The target is NADPH-dependent 7-cyano-7-deazaguanine reductase from Aquifex aeolicus, and the site is a stretch of its beta strands bordered by loops and a helix.

Target sequence: MEAKEKKYGEIEIEKAQLEAWPNPNPERDYMIEITFPEFTCLCPRSGYPDFATIKIRYIPDKYIVELKSLKLWLNKFRNRYISHEAATNEIYQALYDLLKPRFLEVVGDFHPRGNVHTVVRVRSDENYG

The starting design is a 63-residue minibinder: QNYMEFYHEGEFEGYPFVVYMRVENGEPKAMNVDIFDIDDEYYDEIRDEVKEQAVEEARAELQ

Structure prediction before any mutation:
Amino acid sequence: MEAKEKKYGEIEIEKAQLEAWPNPNPERDYMIEITFPEFTCLCPRSGYPDFATIKIRYIPDKYIVELKSLKLWLNKFRNRYISHEAATNEIYQALYDLLKPRFLEVVGDFHPRGNVHTVVRVRSDENYG
Amino acid sequence: QNYMEFYHEGEFEGYPFVVYMRVENGEPKAMNVDIFDIDDEYYDEIRDEVKEQAVEEARAELQ
């Protein structure tokens, strides 16, 4: 019998993973801004796509995020049933845990649906302004 | 300039899709796309072609 039972482990491996690289300039504060304009997840109530631009701003400490891994990781949300708030917070927390940055802001700017425009902003400081 | 946004639904090779459209000066542009019942590899392969079909369909509807 061939080992067919590896399928779930293979899927789990393929779901990985944000990667960090060393910050090349840890001696100064500088801002990295990343825009991901084609973010997709699914509405938990309807299953209809929720489309968004994800904007990430951070001041690195020891680590910067590897951009290809970020793109692939964000694209995994396409099949996720998840609210605007939960998606944005999950992205924030994953990046914070990976990078331990001096500052992090993640914004989920969701395209309007039903005349409602939702922008979710999560910051490592308390300046929600 | 005129500017409006809406969701366009369609079908490509039997796959249902949704595209977020923006119309500027009467010209539709495809902003975001999702395609259902499709694996991620094929989705990546055809997503741009689906956007092009959505633009053509939207243009016909606006006339």
């Amino acid at each position: 019998m061939e080992a067919k039972e590896k399928k779930y482990g293979e899927i789990e491996i393929e779901k990985a993973q944000l990667e960090a690289w060393p910050n090349p300039n840890p001696e100064r504060d500088y801002m990295i801004e990343i825009t991901f304009p084609e973010f997709t997840c699914l509405c938990p109530r309807s299953g209809y796509p929720d489309f968004a631009t994800i904007k990430i701003r951070y001041i690195p400490d020891k680590y910067i995020v590897e951009l290809k891994s970020l793109k692939l990781w964000l694209n995994k949300f396409r099949n996720r049933y998840i609210s605007h708030e939960a998606a944005t917070n999950e992205i924030y927390q994953a990046l914070y845990d990976l990078l331990k940055p001096r500052f992090l802001e993640v914004v989920g700017d969701f395209h309007p649906r039903g005349n409602v425009h939702t922008v979710v902003r999560v910051r490592s400081d308390e300046n929600y302004g | 300039q005129n500017y409006m946004e809406f969701y366009h639904e369609g079908e490509f090779e039997g796959y249902p899709f949704v595209v977020y459209m923006r119309v500027e000066n009467g010209e539709p542009k495809a902003m975001n796309v999702d395609i259902f019942d499709i694996d991620d590899e094929y989705y990546d392969e055809i997503r741009d072609e689906v956007k092009e079909q959505a633009v053509e369909e939207a243009r016909a509807e606006l006339q």

The target's strands contribute F39, T40, L42, Y48, P49 and F51, its loops add E38, N79, H111 and R113, and the helix supplies R78. All structures and binding effects here come from computation, not measurement. Each variant is built on the baseline, the best design so far.

If D34E, D40E and R47H were made together, would binding suffer? No, it is predicted to hold steady. Both longer acids, on the binder's third strand and first helix, keep their salt bridges to target R78, while H47 loses the bridge to target E38. The starting design remains the baseline.

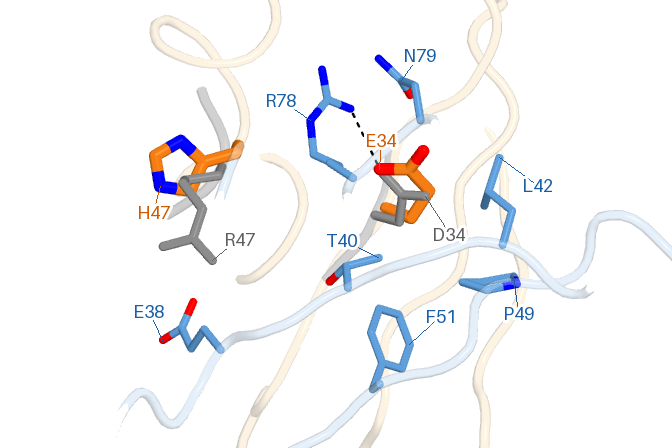
D34E and R47H near target E38, P49, F51 and R78, with old side chains gray, new ones orange and target residues blue. Only one of the repeated predictions is pictured each time, with dashes for its possible hydrogen bonds; the text follows the consensus of the predictions, so the two can differ.

What impact does D34Y have? Predicted binding strength increases. The tyrosine gives up a salt bridge to target R78 but still lies against T40, P49, F51 and R78, and it now reaches target L42 and hydrogen bonds to N79. A ring with a polar tip plausibly suits this greasy patch and its polar rim. D34Y joins the baseline.

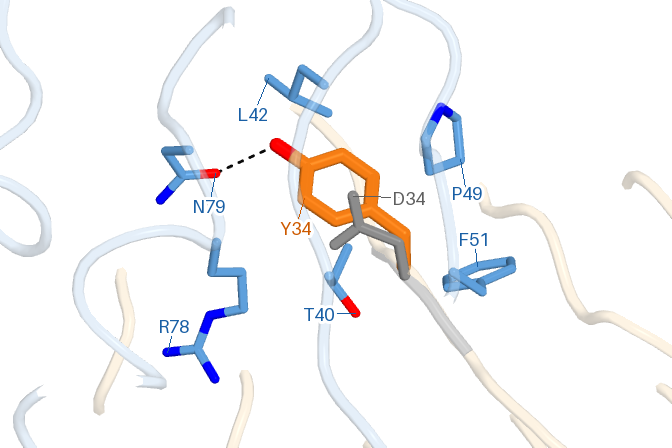
D34Y among target T40, L42, P49, F51, R78 and N79.

Are Y3E, M4E and Y34N a help, a hindrance or neither? A hindrance, by prediction. Binder positions 3 and 4 have no lasting contact before or after. N34 hydrogen bonds to target R78 but loses L42, F51 and N79, a likely cause, though the mutations are not separated.

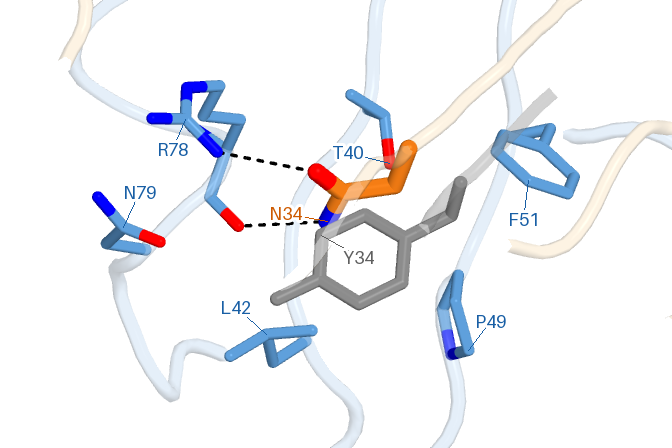
Y34N beside target T40, L42, P49, F51 and R78.

Does Y20L improve or worsen binding? Neither; it looks neutral in the model. On the binder's second strand, leucine covers target F51 and H111 as tyrosine does, suggesting that the ring is dispensable here. The baseline keeps Y20.

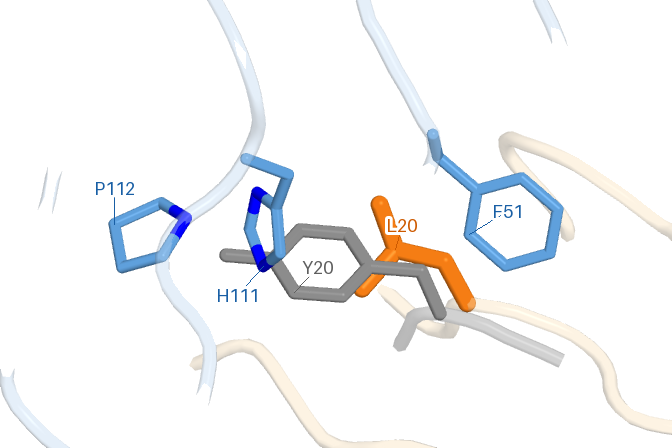
Y20L with target F51, H111 and P112.

Would Y43Q compromise the binder's hold? Unlikely; the hold is predicted to tighten. The tyrosine on the binder's first helix rests against target R78, whereas glutamine only grazes it. The contacts do not explain the gain. Y43Q is carried forward.

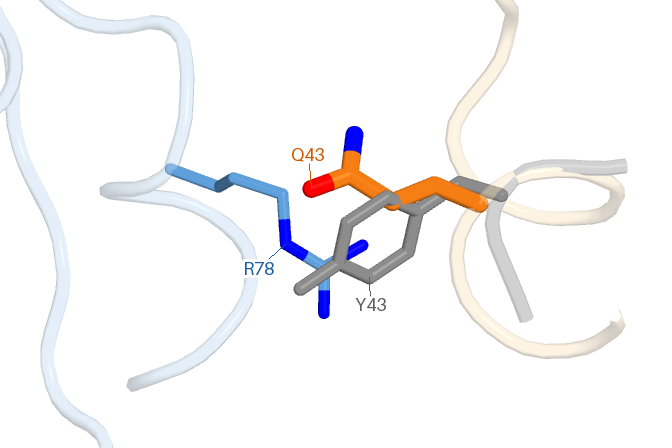
Y43Q next to target R78.

Would binding suffer with Y34A? Yes, it is predicted to. Alanine still touches target P49 and F51 but cannot reach T40, L42, R78 or N79, and binder D40 also loses its bonds to target R78 and N79. This single mutation supports the idea that tyrosine's reach matters.

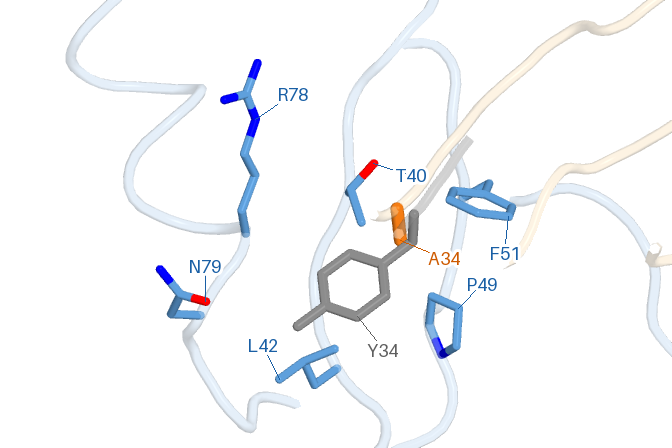
Y34A facing target T40, L42, P49, F51, R78 and N79.

How do Y7Q, H8G and Y20L affect binding strength? It increases slightly in the prediction. On the binder's first strand, Y7 contacts target Y48, F51 and R113 and bonds to the backbone of H111 and P112; Q7 simply lies against target F51 and H111, as does binder L20. Position 8 makes no lasting contact either way. Binder N32 shifts its hydrogen bonding from target P37 and H111 to the backbone of E38 and F39. No one mutation can take the credit, and all three enter the baseline.

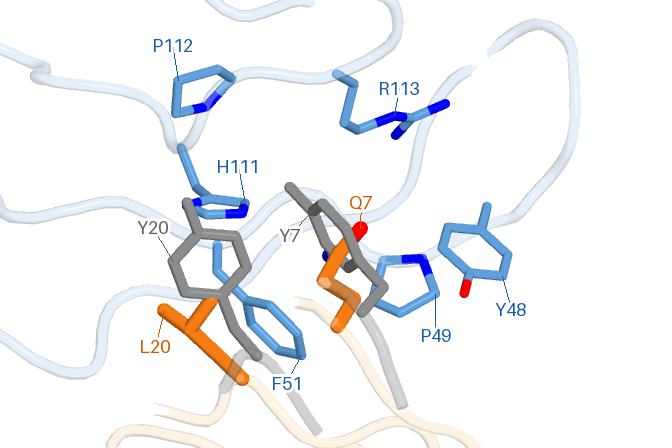
Y7Q and Y20L near target Y48, F51, H111 and R113.

What is the verdict on M31H, Y34V and R47N? A large predicted hindrance. The mutations remove binder Y34's broad packing, R47's salt bridge to target E38 and M31's faint touch on that same glutamate. The variant cannot be placed reliably on the target, so its new contacts are unknown.

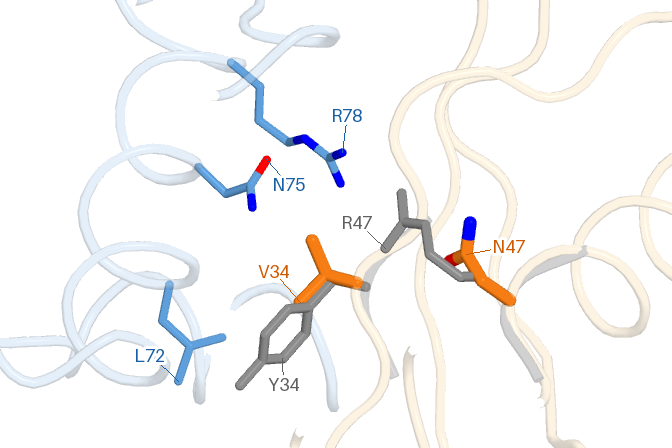
Y34V and R47N near target L72, N75 and R78, with the old binder overlaid on the new pose.

Does E9H improve or worsen binding to the target? It is predicted to worsen it. Glutamate on the binder's first strand hydrogen bonds to target Y48, while histidine hardly meets it. The carboxylate is probably the better partner for that hydroxyl.

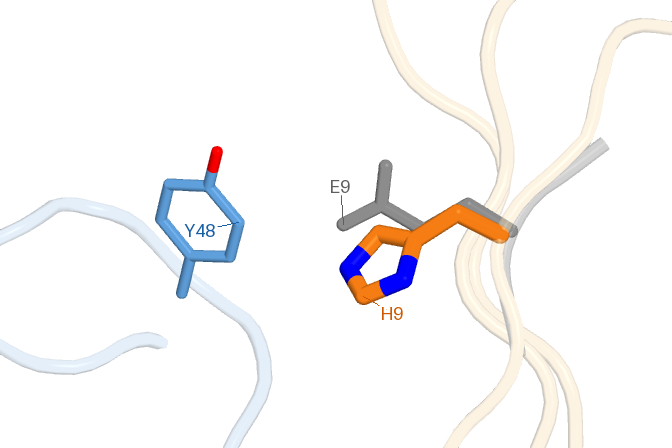
E9H beside target Y48.

Is N32H likely to compromise the hold? Yes, severely, according to the prediction. From the binder's third strand, asparagine hydrogen bonds to target T40 and the backbone of E38 and F39. Histidine bonds to the backbone of target P37 instead and adds contact with A52. The ring seems a poor substitute for a compact amide that can both donate and accept hydrogen bonds.

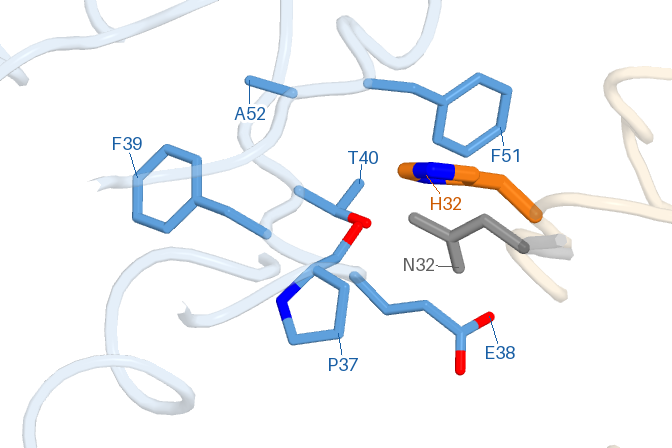
N32H among target P37, E38, F39, T40, F51 and A52.

If L20Y restored the original tyrosine, would binding suffer? Yes, predicted binding falls sharply. Tyrosine keeps target F51 and H111 and adds P112, but binder Q7 comes off F51 and H111, and binder N32 loses its bond to the backbone of target E38. Since the two residues were interchangeable earlier, the preference for leucine appears to depend on context, perhaps on having Q7 alongside.

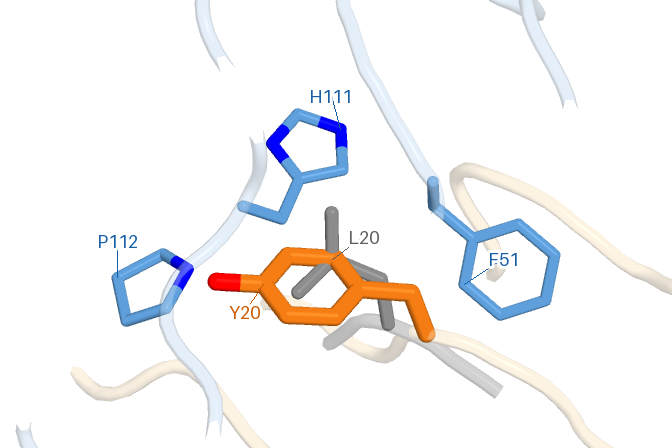
L20Y against target F51, H111 and P112.

What do Q7Y, N32D and Y34Q do to binding strength? It decreases greatly in the model, and no dependable pose emerges. Putting a charge where binder N32 bonds to the target backbone, while also removing the ring at position 34, may be too disruptive, but the blame cannot be divided.

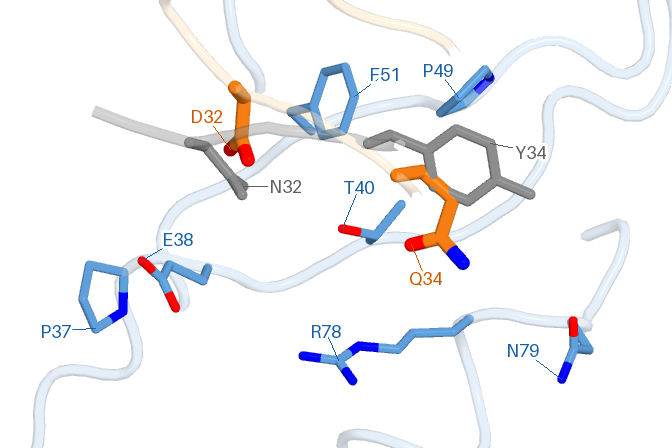
Y34Q and N32D near target E38, T40, F51 and R78.

Do M31H, F36L and K51N help, hinder or do neither? They are predicted to hinder badly, leaving the binder's placement uncertain. In the baseline, binder M31 and F36 only brush target E38 and P49, respectively, while K51 on the helix forms a salt bridge with target E38. Losing that bridge may matter, as may changes within the binder's own fold.

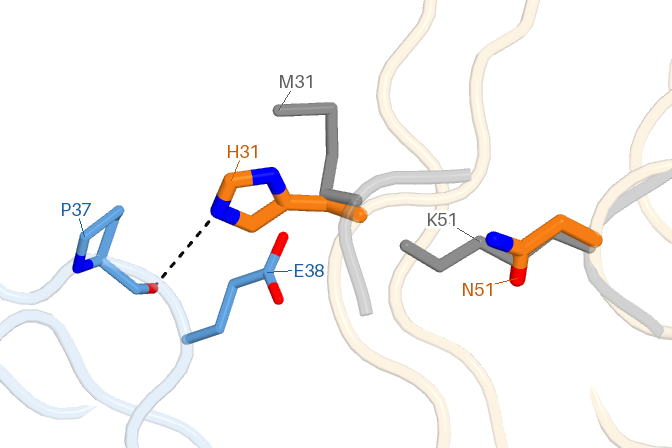
M31H and K51N near target P37 and E38, with the old binder overlaid on the new pose.

Does V18Y improve binding or worsen it? It worsens predicted binding. Either side chain on the binder's second strand meets target Y48, P49 and F51, but with tyrosine, binder Q7 leaves target F51 and binder N32 loses its bond to the backbone of target E38. The extra bulk may unsettle nearby contacts.

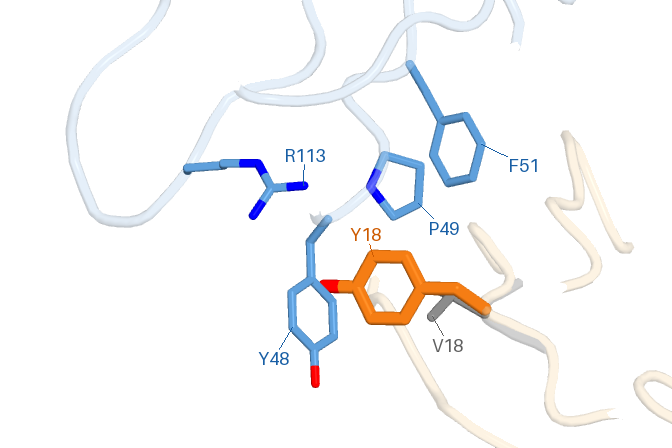
V18Y with target Y48, P49, F51 and R113, the old binder superimposed on the new pose.

Would D40S loosen the hold? Unlikely; the modelled hold stays about the same. Aspartate on the binder's helix has a salt bridge to target R78 and a hydrogen bond to N79. Serine just hydrogen bonds to R78, which apparently suffices. The baseline keeps D40.

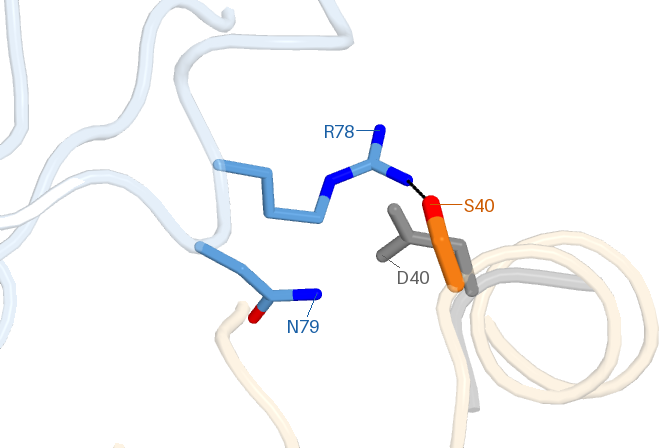
D40S beside target R78 and N79.

If D40Q were made, would binding suffer? No, it is expected to hold steady. Glutamine loses the salt bridge but keeps the bond to target N79, leans on I13 and R78, and bonds to the backbone of target N75. This position seems to accept varied polar side chains. The baseline is unchanged.

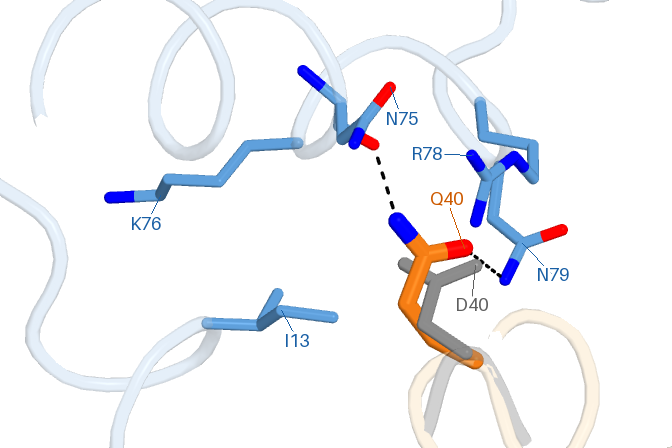
D40Q among target I13, N75, R78 and N79, the old binder superimposed on the new pose.

What is the impact of E5Q, M31F and Q43W? Computed binding strength drops steeply. Binder Q5 retains the hydrogen bond to target H111, and position 31 still only skims target E38. W43 settles against target N75 and R78, while binder D44 loses its salt bridge to R78 and binder D40 its bond to target N79. Crowding by tryptophan is one possible cause, though it is not tested alone.

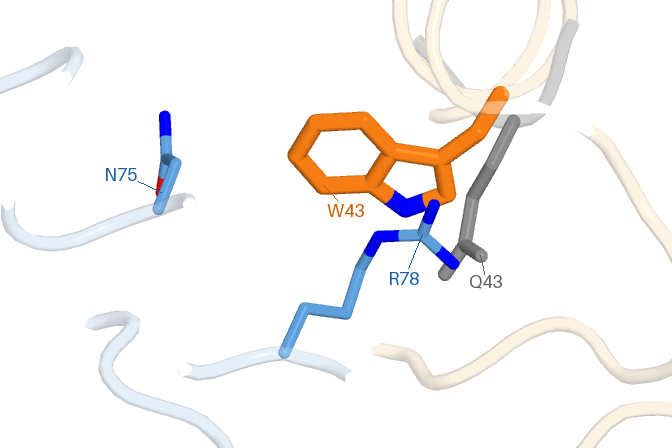
Q43W next to target N75 and R78.

Are V33W, Y34W and F36Y a help or a hindrance? A major predicted hindrance, with no trustworthy pose. Binder V33 and F36 scarcely reach target F51 and P49, respectively, whereas Y34 is already broadly engaged. Enlarging all three may overfill the interface or distort the third strand and its adjoining loop.

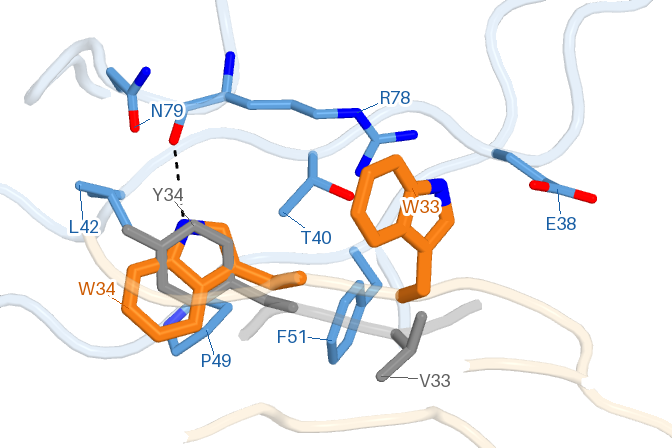
Y34W and V33W near target T40, L42, P49, F51 and R78.

The best design overall carries Y7Q, H8G, Y20L, D34Y and Y43Q. It is predicted to bind far better than the start, with moderate confidence in the modelled interface.

Final sequence: QNYMEFQGEGEFEGYPFVVLMRVENGEPKAMNVYIFDIDDEYQDEIRDEVKEQAVEEARAELQ

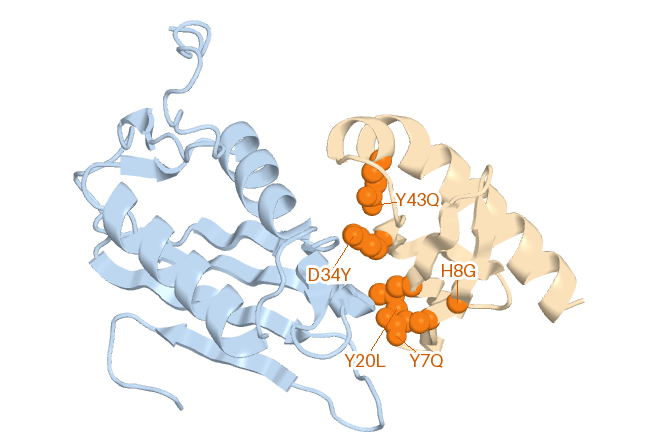
The final complex, with the target pale blue, the binder pale orange and side chains that differ from the start shown as orange spheres.

For this target, the predictions favor binder strands that cover the patch around P49 and F51 and hydrogen bond along its edges. Binder position 34 does best with tyrosine, which spans from target L42 to N79, and position 32 with asparagine, which bonds to the target backbone. Modest hydrophobic side chains suit the second strand: valine at 18 and, with glutamine at 7, leucine at 20. Glutamate at 9 is preferred to histidine opposite target Y48.

On the binder's helix, position 40 tolerates several polar residues, and glutamine beats tyrosine at 43. Binder R47 and K51 pair with target E38, though neither is tested alone and one variant loses the R47 bridge at no net predicted cost. The predictions argue against shrinking Y34, putting rings at 18 or 32, restoring tyrosine at 20 in the final setting, and adding several bulky aromatics at once.